# Minibinder design against a Sander lucioperca pyrin domain-containing protein

The target was a pyrin domain-containing protein from Sander lucioperca.

Target sequence: MEIPRKVVLGILDDLGADDFEEFKWHLQGVLNDFPAIPKSKLENENRVKTVNTMFQTYGKDTTKVTKIVLENMYQNELAQKLSETMNE

Starting minibinder: NNNKKVKAKDVREFEYLFLDILSEMDYIVDKNGGQPKLKKVQKKRGKQLDKAFDDFEKEIKKKPRLSVVVKYMKKLLKIRKKFLKDAEKVLN

Predicted complex (target, then binder):
């Protein structure tokens, strides 16, 4: 049970401030079959709190959702970094 | 010592402790089949951890000293201890 919360945090830390806000914006929409997170749970939350909110919503699927959002943002290098970290 | 100015790594260690405790609670709940009483305890203690994090963020901006980090790491650990005690009672 290694904890992907820290892995996802590392990914969010590599986003600049504007990109992090865009990442949160994508979480407010439906992502494939994954539910949206209400704006009230994301607005004004920093990266650490956002990671926890994602795990509370998506559970074991959190890394999959993270990759989908990164791909939708054309952050393909970070999406690949996440995939490589999870395979190790 | 505690009177030193805080460094970025000190804040990161606090953040890691916060996330580690949350993950420990997930593990304990999952290991016990997601029992509803454990999920309720997890939710209660999770809210307490969130408040402690918010209070830390406010205080560290006003007083960027290592002592603030130590104070709130201790608070996180107290909440962890309460969770473990509650979980033990549910499982017994």
């Amino acid at each position: 049970m290694e904890i992907p919360r820290k892995v996802v945090l590392g990914i969010l830390d590599d986003l600049g401030a504007d990109d992090f806000e865009e990442f949160k914006w994508h979480l407010q929409g439906v992502l494939n079959d994954f539910p949206a997170i209400p704006k009230s749970k994301l607005e004004n939350e920093n990266r650490v709190k956002t990671v926890n909110t994602m795990f509370q919503t998506y559970g074991k699927d959190t890394t999959k959702v993270t990759k989908i959002v990164l791909e939708n943002m054309y952050q393909n290098e970070l999406a690949q970094k996440l995939s490589e970290t999870m395979n190790e | 010592n505690n009177n030193k100015k805080v460094k970025a790594k000190d804040v990161r260690e606090f953040e890691y402790l916060f996330l580690d405790i949350l993950s420990e609670m997930d593990y304990i709940v999952d290991k016990n089949g997601g029992q509803p009483k454990l999920k309720k305890v997890q939710k209660k203690r999770g809210k307490q951890l969130d408040k402690a994090f918010d209070d830390f963020e406010k205080e560290i901006k006003k007083k960027p000293r290592l002592s603030v980090v130590v104070k709130y790491m201790k608070k996180l650990l107290k909440i962890r201890k309460k969770f473990l005690k509650d979980a033990e009672k549910v499982l017994n």

All structures and binding outcomes described here were predicted by computation, and none was measured in an experiment.

## L22F

With L22F in the binder's first helix, the design ranked far better than the starting sequence. L22 had rested against the target's R5 and N52. The phenylalanine kept only N52, which the binder's L19 now touched as well. This small rearrangement does not explain so large a gain. The design became the running best.

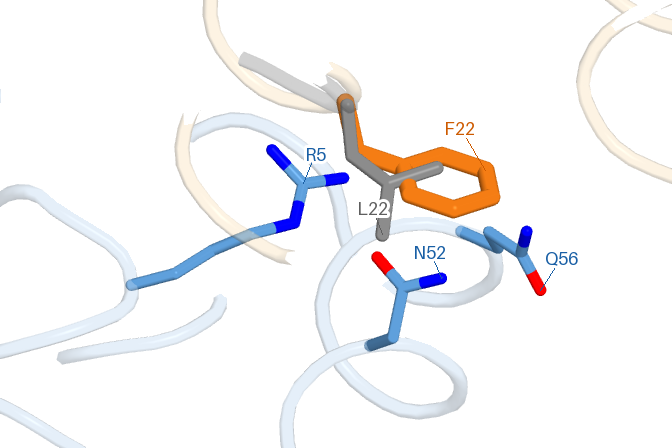
L22F beside the target's R5, N52 and Q56, with the old side chain in gray, the new one in orange and target residues in blue. These views use one predicted model apiece and draw its polar contacts as dashes; only those that persist from model to model count as bonds in the text.

## V41I

V41I, in the second helix, was predicted to be harmless but no improvement. Neither valine nor the slightly larger isoleucine made steady contact with the target, so the extra carbon probably had little bearing on the interface. V41 stayed.

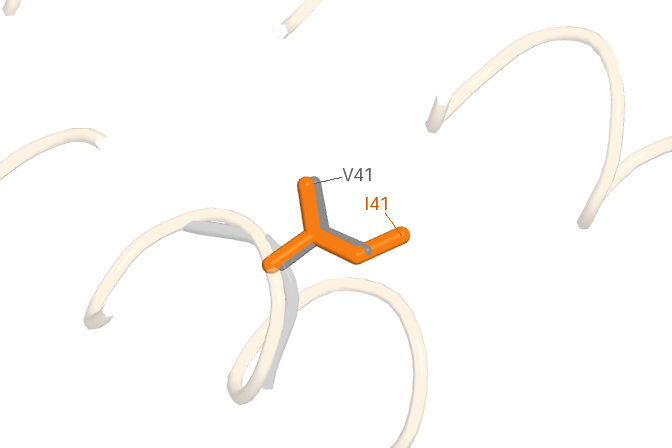
V41I, with no target residue near enough to be drawn.

## F53H

The F53H design underperformed the running best in silico by a wide margin. From the second helix, F53 had lain against the target's V48 and K49, whereas histidine reached only K49. Elsewhere, the binder's R12 lost its contact with target L9 and its salt bridge to target D13, and binder L19 left target N52. A smaller, more polar ring was probably a poor cover for the nonpolar V48. F53 was retained.

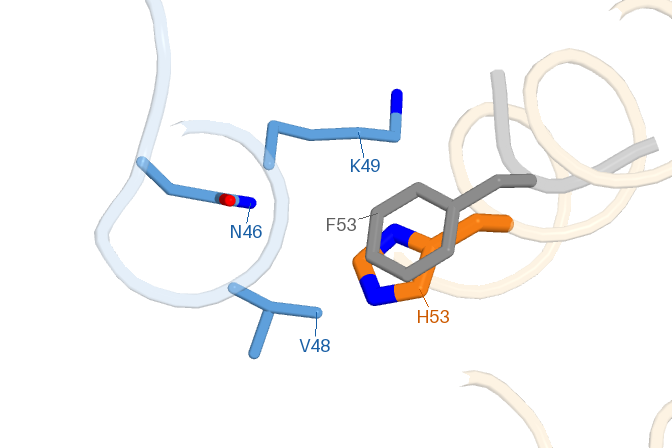
F53H with the target's N46, V48 and K49.

## L19E

L19E ranked far worse than the running best. The first-helix leucine had spanned the target's R5, V48 and N52, but glutamate engaged only R5, with which it formed a salt bridge. Binder D50 gained a hydrogen bond to target N52, while binder S23 lost its bond to target R5 and binder R12 parted from target L9. The likely cost was placing a charge, which is hard to strip of water, where a hydrophobic side chain had fitted. The replacement was discarded.

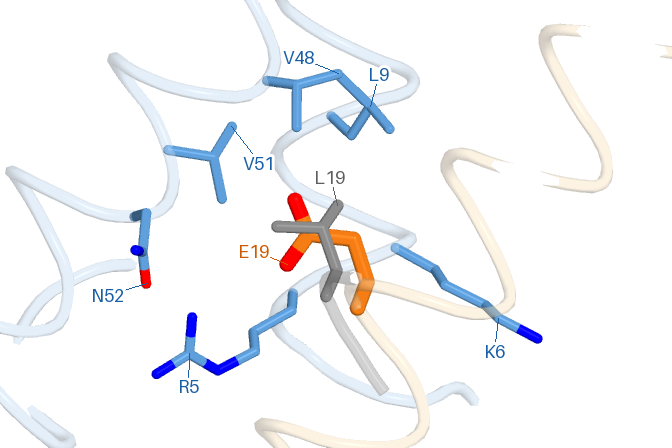
L19E among the target's R5, K6, L9, V48, V51 and N52.

## S23I

The replacement S23I was predicted to be harmful. Serine, one helical turn beyond the binder's L19, had hydrogen-bonded to the target's R5. Isoleucine still touched that arginine but had no polar group to offer it, which suggests that nonpolar contact alone was a poor substitute here. The running best kept S23.

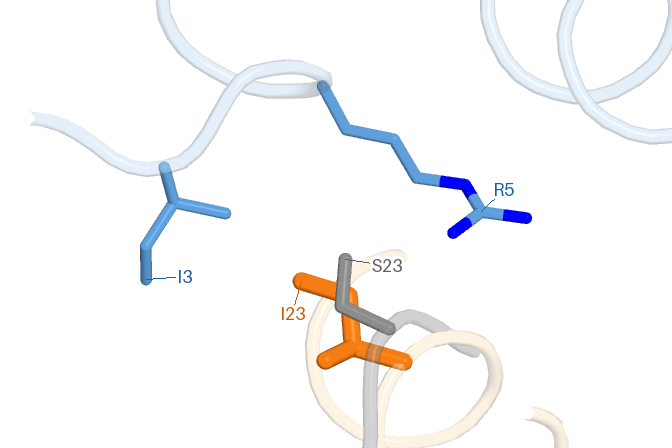
S23I next to the target's I3 and R5.

## F53L

In silico, F53L underperformed the running best. Like histidine, leucine held on to the target's K49 and lost V48. The contacts of binder R12 with target L9 and binder L19 with target N52 disappeared again, although the salt bridge to target D13 survived. The penalty was smaller than with histidine, but hydrophobicity alone seemed insufficient without the reach of a broad ring. F53 stayed.

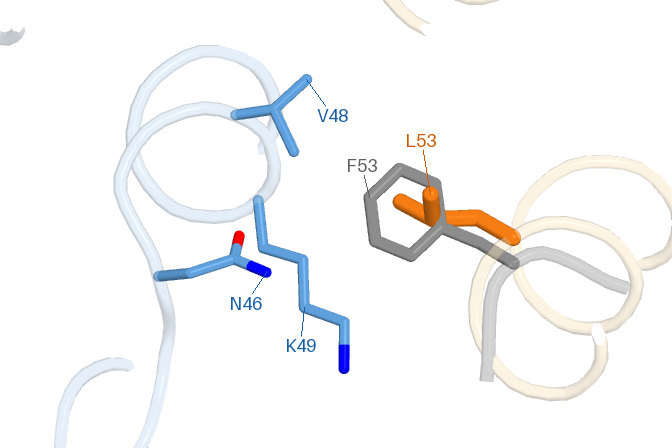
F53L with the target's N46, V48 and K49.

## E57I

The design carrying E57I ranked about level with the running best. In the second helix, E57 had formed a hydrogen bond with N46, in a target loop, while isoleucine found no steady partner. That bond apparently contributed little, as is common for polar contacts that compete with water. The replacement was not carried forward.

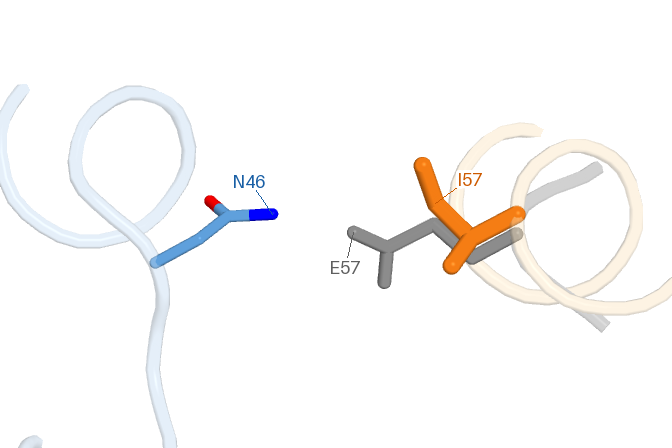
E57I near the target's N46.

## F18W/F53Y

Together, F18W/F53Y outperformed the running best in silico. In the first helix, F18 had touched only the target's V48, and the larger tryptophan extended to K49 and N52 as well. Y53 preserved the phenylalanine's contacts with target V48 and K49 and added a hydrogen bond to target N46.

Elsewhere, binder S23 came against target I3 and binder E57 formed a salt bridge with target K49, while binder R12 and L19 lost touch with target L9 and N52, respectively. Wider aromatic coverage and the new polar contacts were both plausible sources of the gain, and this design could not separate them. Both replacements entered the running best.

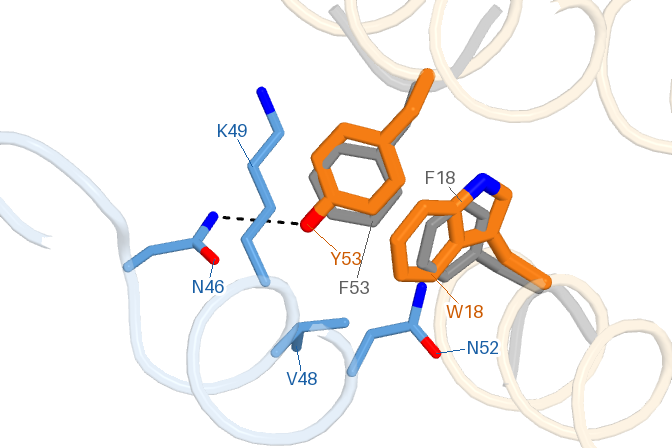
F18W/F53Y around the target's N46, V48, K49 and N52.

## A52V

A52V left the ranking essentially unchanged. Although next to the binder's Y53 in sequence, neither alanine nor valine made steady contact with the target. Binder L19 regained target N52 and binder S23 lost target I3, with no evident net effect. A52 remained.

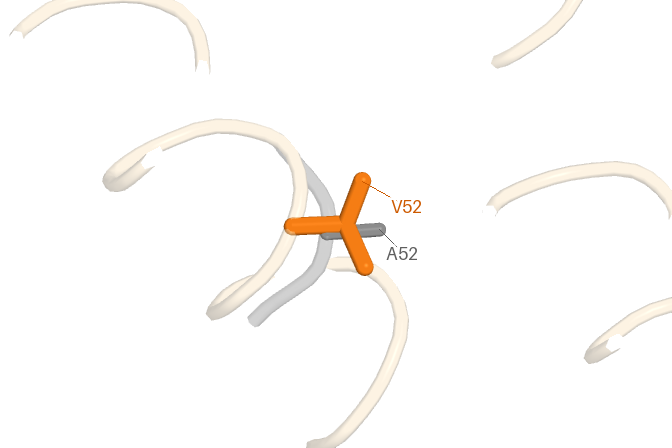
A52V, with no target residue close enough to appear.

## E15D/F22Y

The paired first-helix replacements E15D/F22Y were predicted to be harmless, without bringing a gain. The shorter D15 still met the target's V48, and Y22 lay against target R5 and N52, as F22 did in the running best. Binder R12 recovered target L9, while binder S23 lost target I3 and binder E57 lost its salt bridge to target K49. Both new side chains kept the old partners, which may explain the tie. Neither was adopted.

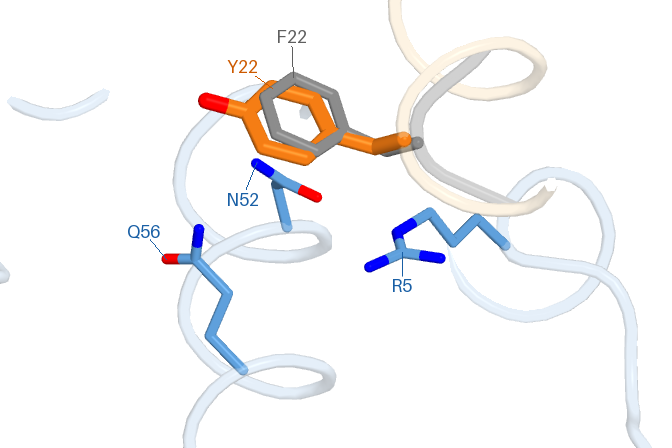
The F22Y replacement of this pair, with the target's R5, N52 and Q56.

## D30E

D30E performed on a par with the running best in silico. Further along the first helix, D30 had no steady target contact. The longer glutamate reached a salt bridge with the target's K60 but also came close to the target's negatively charged E2, and binder S23 lost target I3. Attraction and repulsion may have cancelled out. D30 was kept.

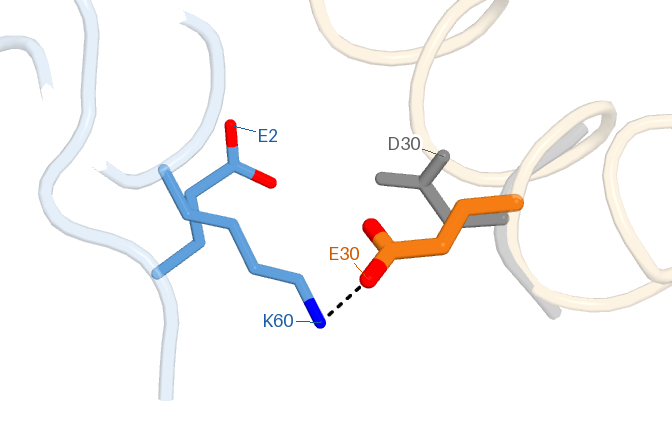
D30E with the target's E2 and K60.

## S23D

S23D was predicted to be helpful. Serine had touched the target's I3 and hydrogen-bonded to R5. Aspartate instead settled against target P4 and R5, forming a hydrogen bond to the arginine's backbone and a salt bridge to its side chain. A short carboxylate seemed well suited to engaging both parts of that residue, enough to outweigh the lost salt bridge between binder D20 and target K6. This design became the running best.

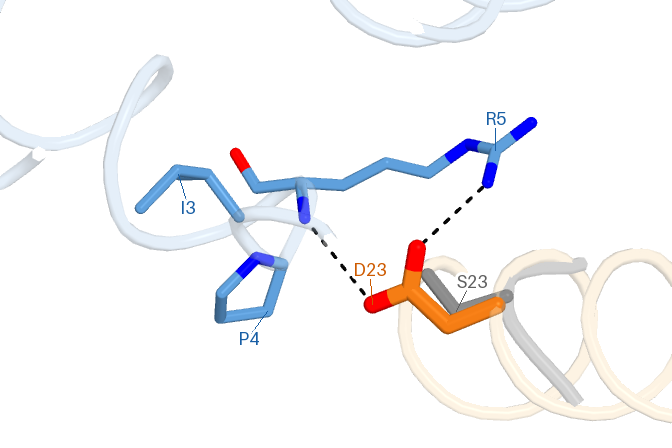
S23D beside the target's I3, P4 and R5.

## D23N

With D23N, the design ranked far worse. Asparagine, similar in size but neutral, made a hydrogen bond to the target's R5 and lost the salt bridge, the backbone bond and the close fit against target P4 and R5. The return of the salt bridge between binder D20 and target K6 did not compensate. Alongside serine and isoleucine, this pointed to negative charge as the source of aspartate's advantage. D23 stayed.

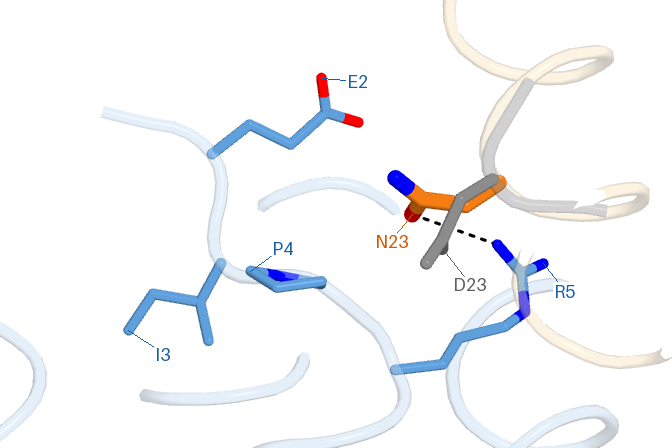
D23N with the target's E2, I3, P4 and R5.

## F22N

F22N ranked about the same as the running best. Phenylalanine had leaned on the target's R5 and N52. Asparagine gave up N52 but stayed against R5, with a hydrogen bond to it from the binder's backbone, and binder Y16 lost contact with target L9. An aromatic ring thus appeared unnecessary here, at least with W18 and D23 in the binder, so bulk alone was not a convincing explanation for the earlier L22F gain. F22 was retained.

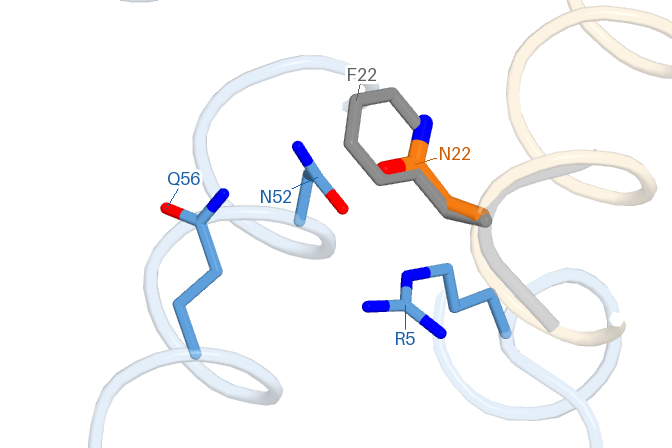
F22N near the target's R5, N52 and Q56.

## F22Y

On its own, F22Y neither outperformed nor underperformed the running best in silico. Tyrosine met the target's R5 and N52 just as phenylalanine had, and its hydroxyl added no hydrogen bond to the target. This agreed with the E15D/F22Y result, and F22 again stayed.

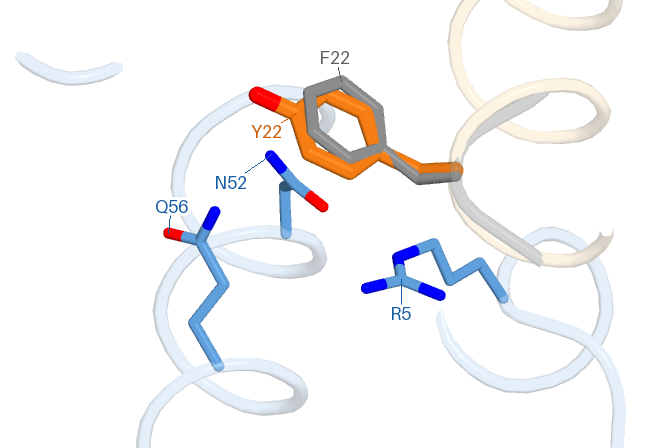
F22Y with the target's R5, N52 and Q56.

## Y53F

The reversion Y53F was predicted to be harmless, ranking level with the running best. Phenylalanine lost the hydrogen bond to the target's N46 but still covered V48 and K49. The ring therefore seemed to matter more than the hydroxyl. By inference, W18 probably supplied most of the F18W/F53Y gain, although this comparison was made with D23 present. Y53 was kept.

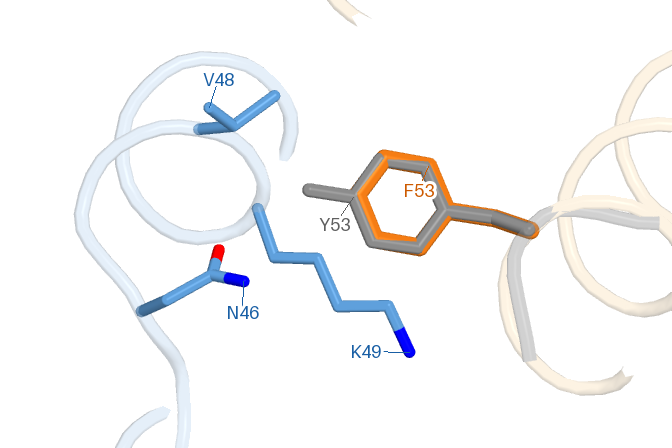
Y53F with the target's N46, V48 and K49.

## Final design

The best design overall carried F18W/L22F/S23D/F53Y. It ranked far better than the starting minibinder, and its interface was predicted with confidence.

Final sequence: NNNKKVKAKDVREFEYLWLDIFDEMDYIVDKNGGQPKLKKVQKKRGKQLDKAYDDFEKEIKKKPRLSVVVKYMKKLLKIRKKFLKDAEKVLN

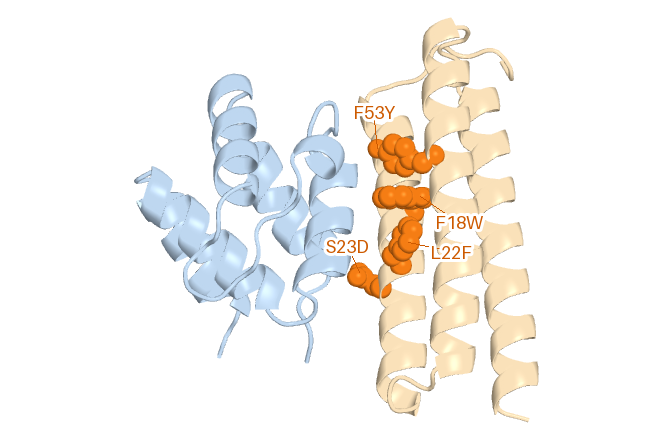
The final complex, with the target in pale blue, the binder in pale orange and side chains that differ from the start as orange spheres.

## What the target wants from a binder

The predictions favored hydrophobic coverage of the target's V48 and its surroundings. In the final model, binder L19 spanned target R5, L9 and V48, binder W18 covered target V48 and N52, and binder Y53 lay over target V48 and K49. The preferred side chains were leucine at 19, probably tryptophan at 18, and either phenylalanine or tyrosine at 53.

They also favored negative charge at the target's R5, supplied by aspartate at binder position 23 alongside D26. Binder position 22 did much better with phenylalanine than with leucine, though it later accepted tyrosine or asparagine. Salt bridges from binder R12 to target D13 and binder D54 to target K49 were also present, but those binder positions were never varied. The replacements tried at binder positions 30, 41, 52 and 57 made little difference.

The choices to avoid, according to the predictions, were glutamate at binder position 19, histidine or leucine at 53, and isoleucine or asparagine at 23. A salt bridge to the target's R5 was favored when it came from position 23, but not when it displaced the leucine at 19.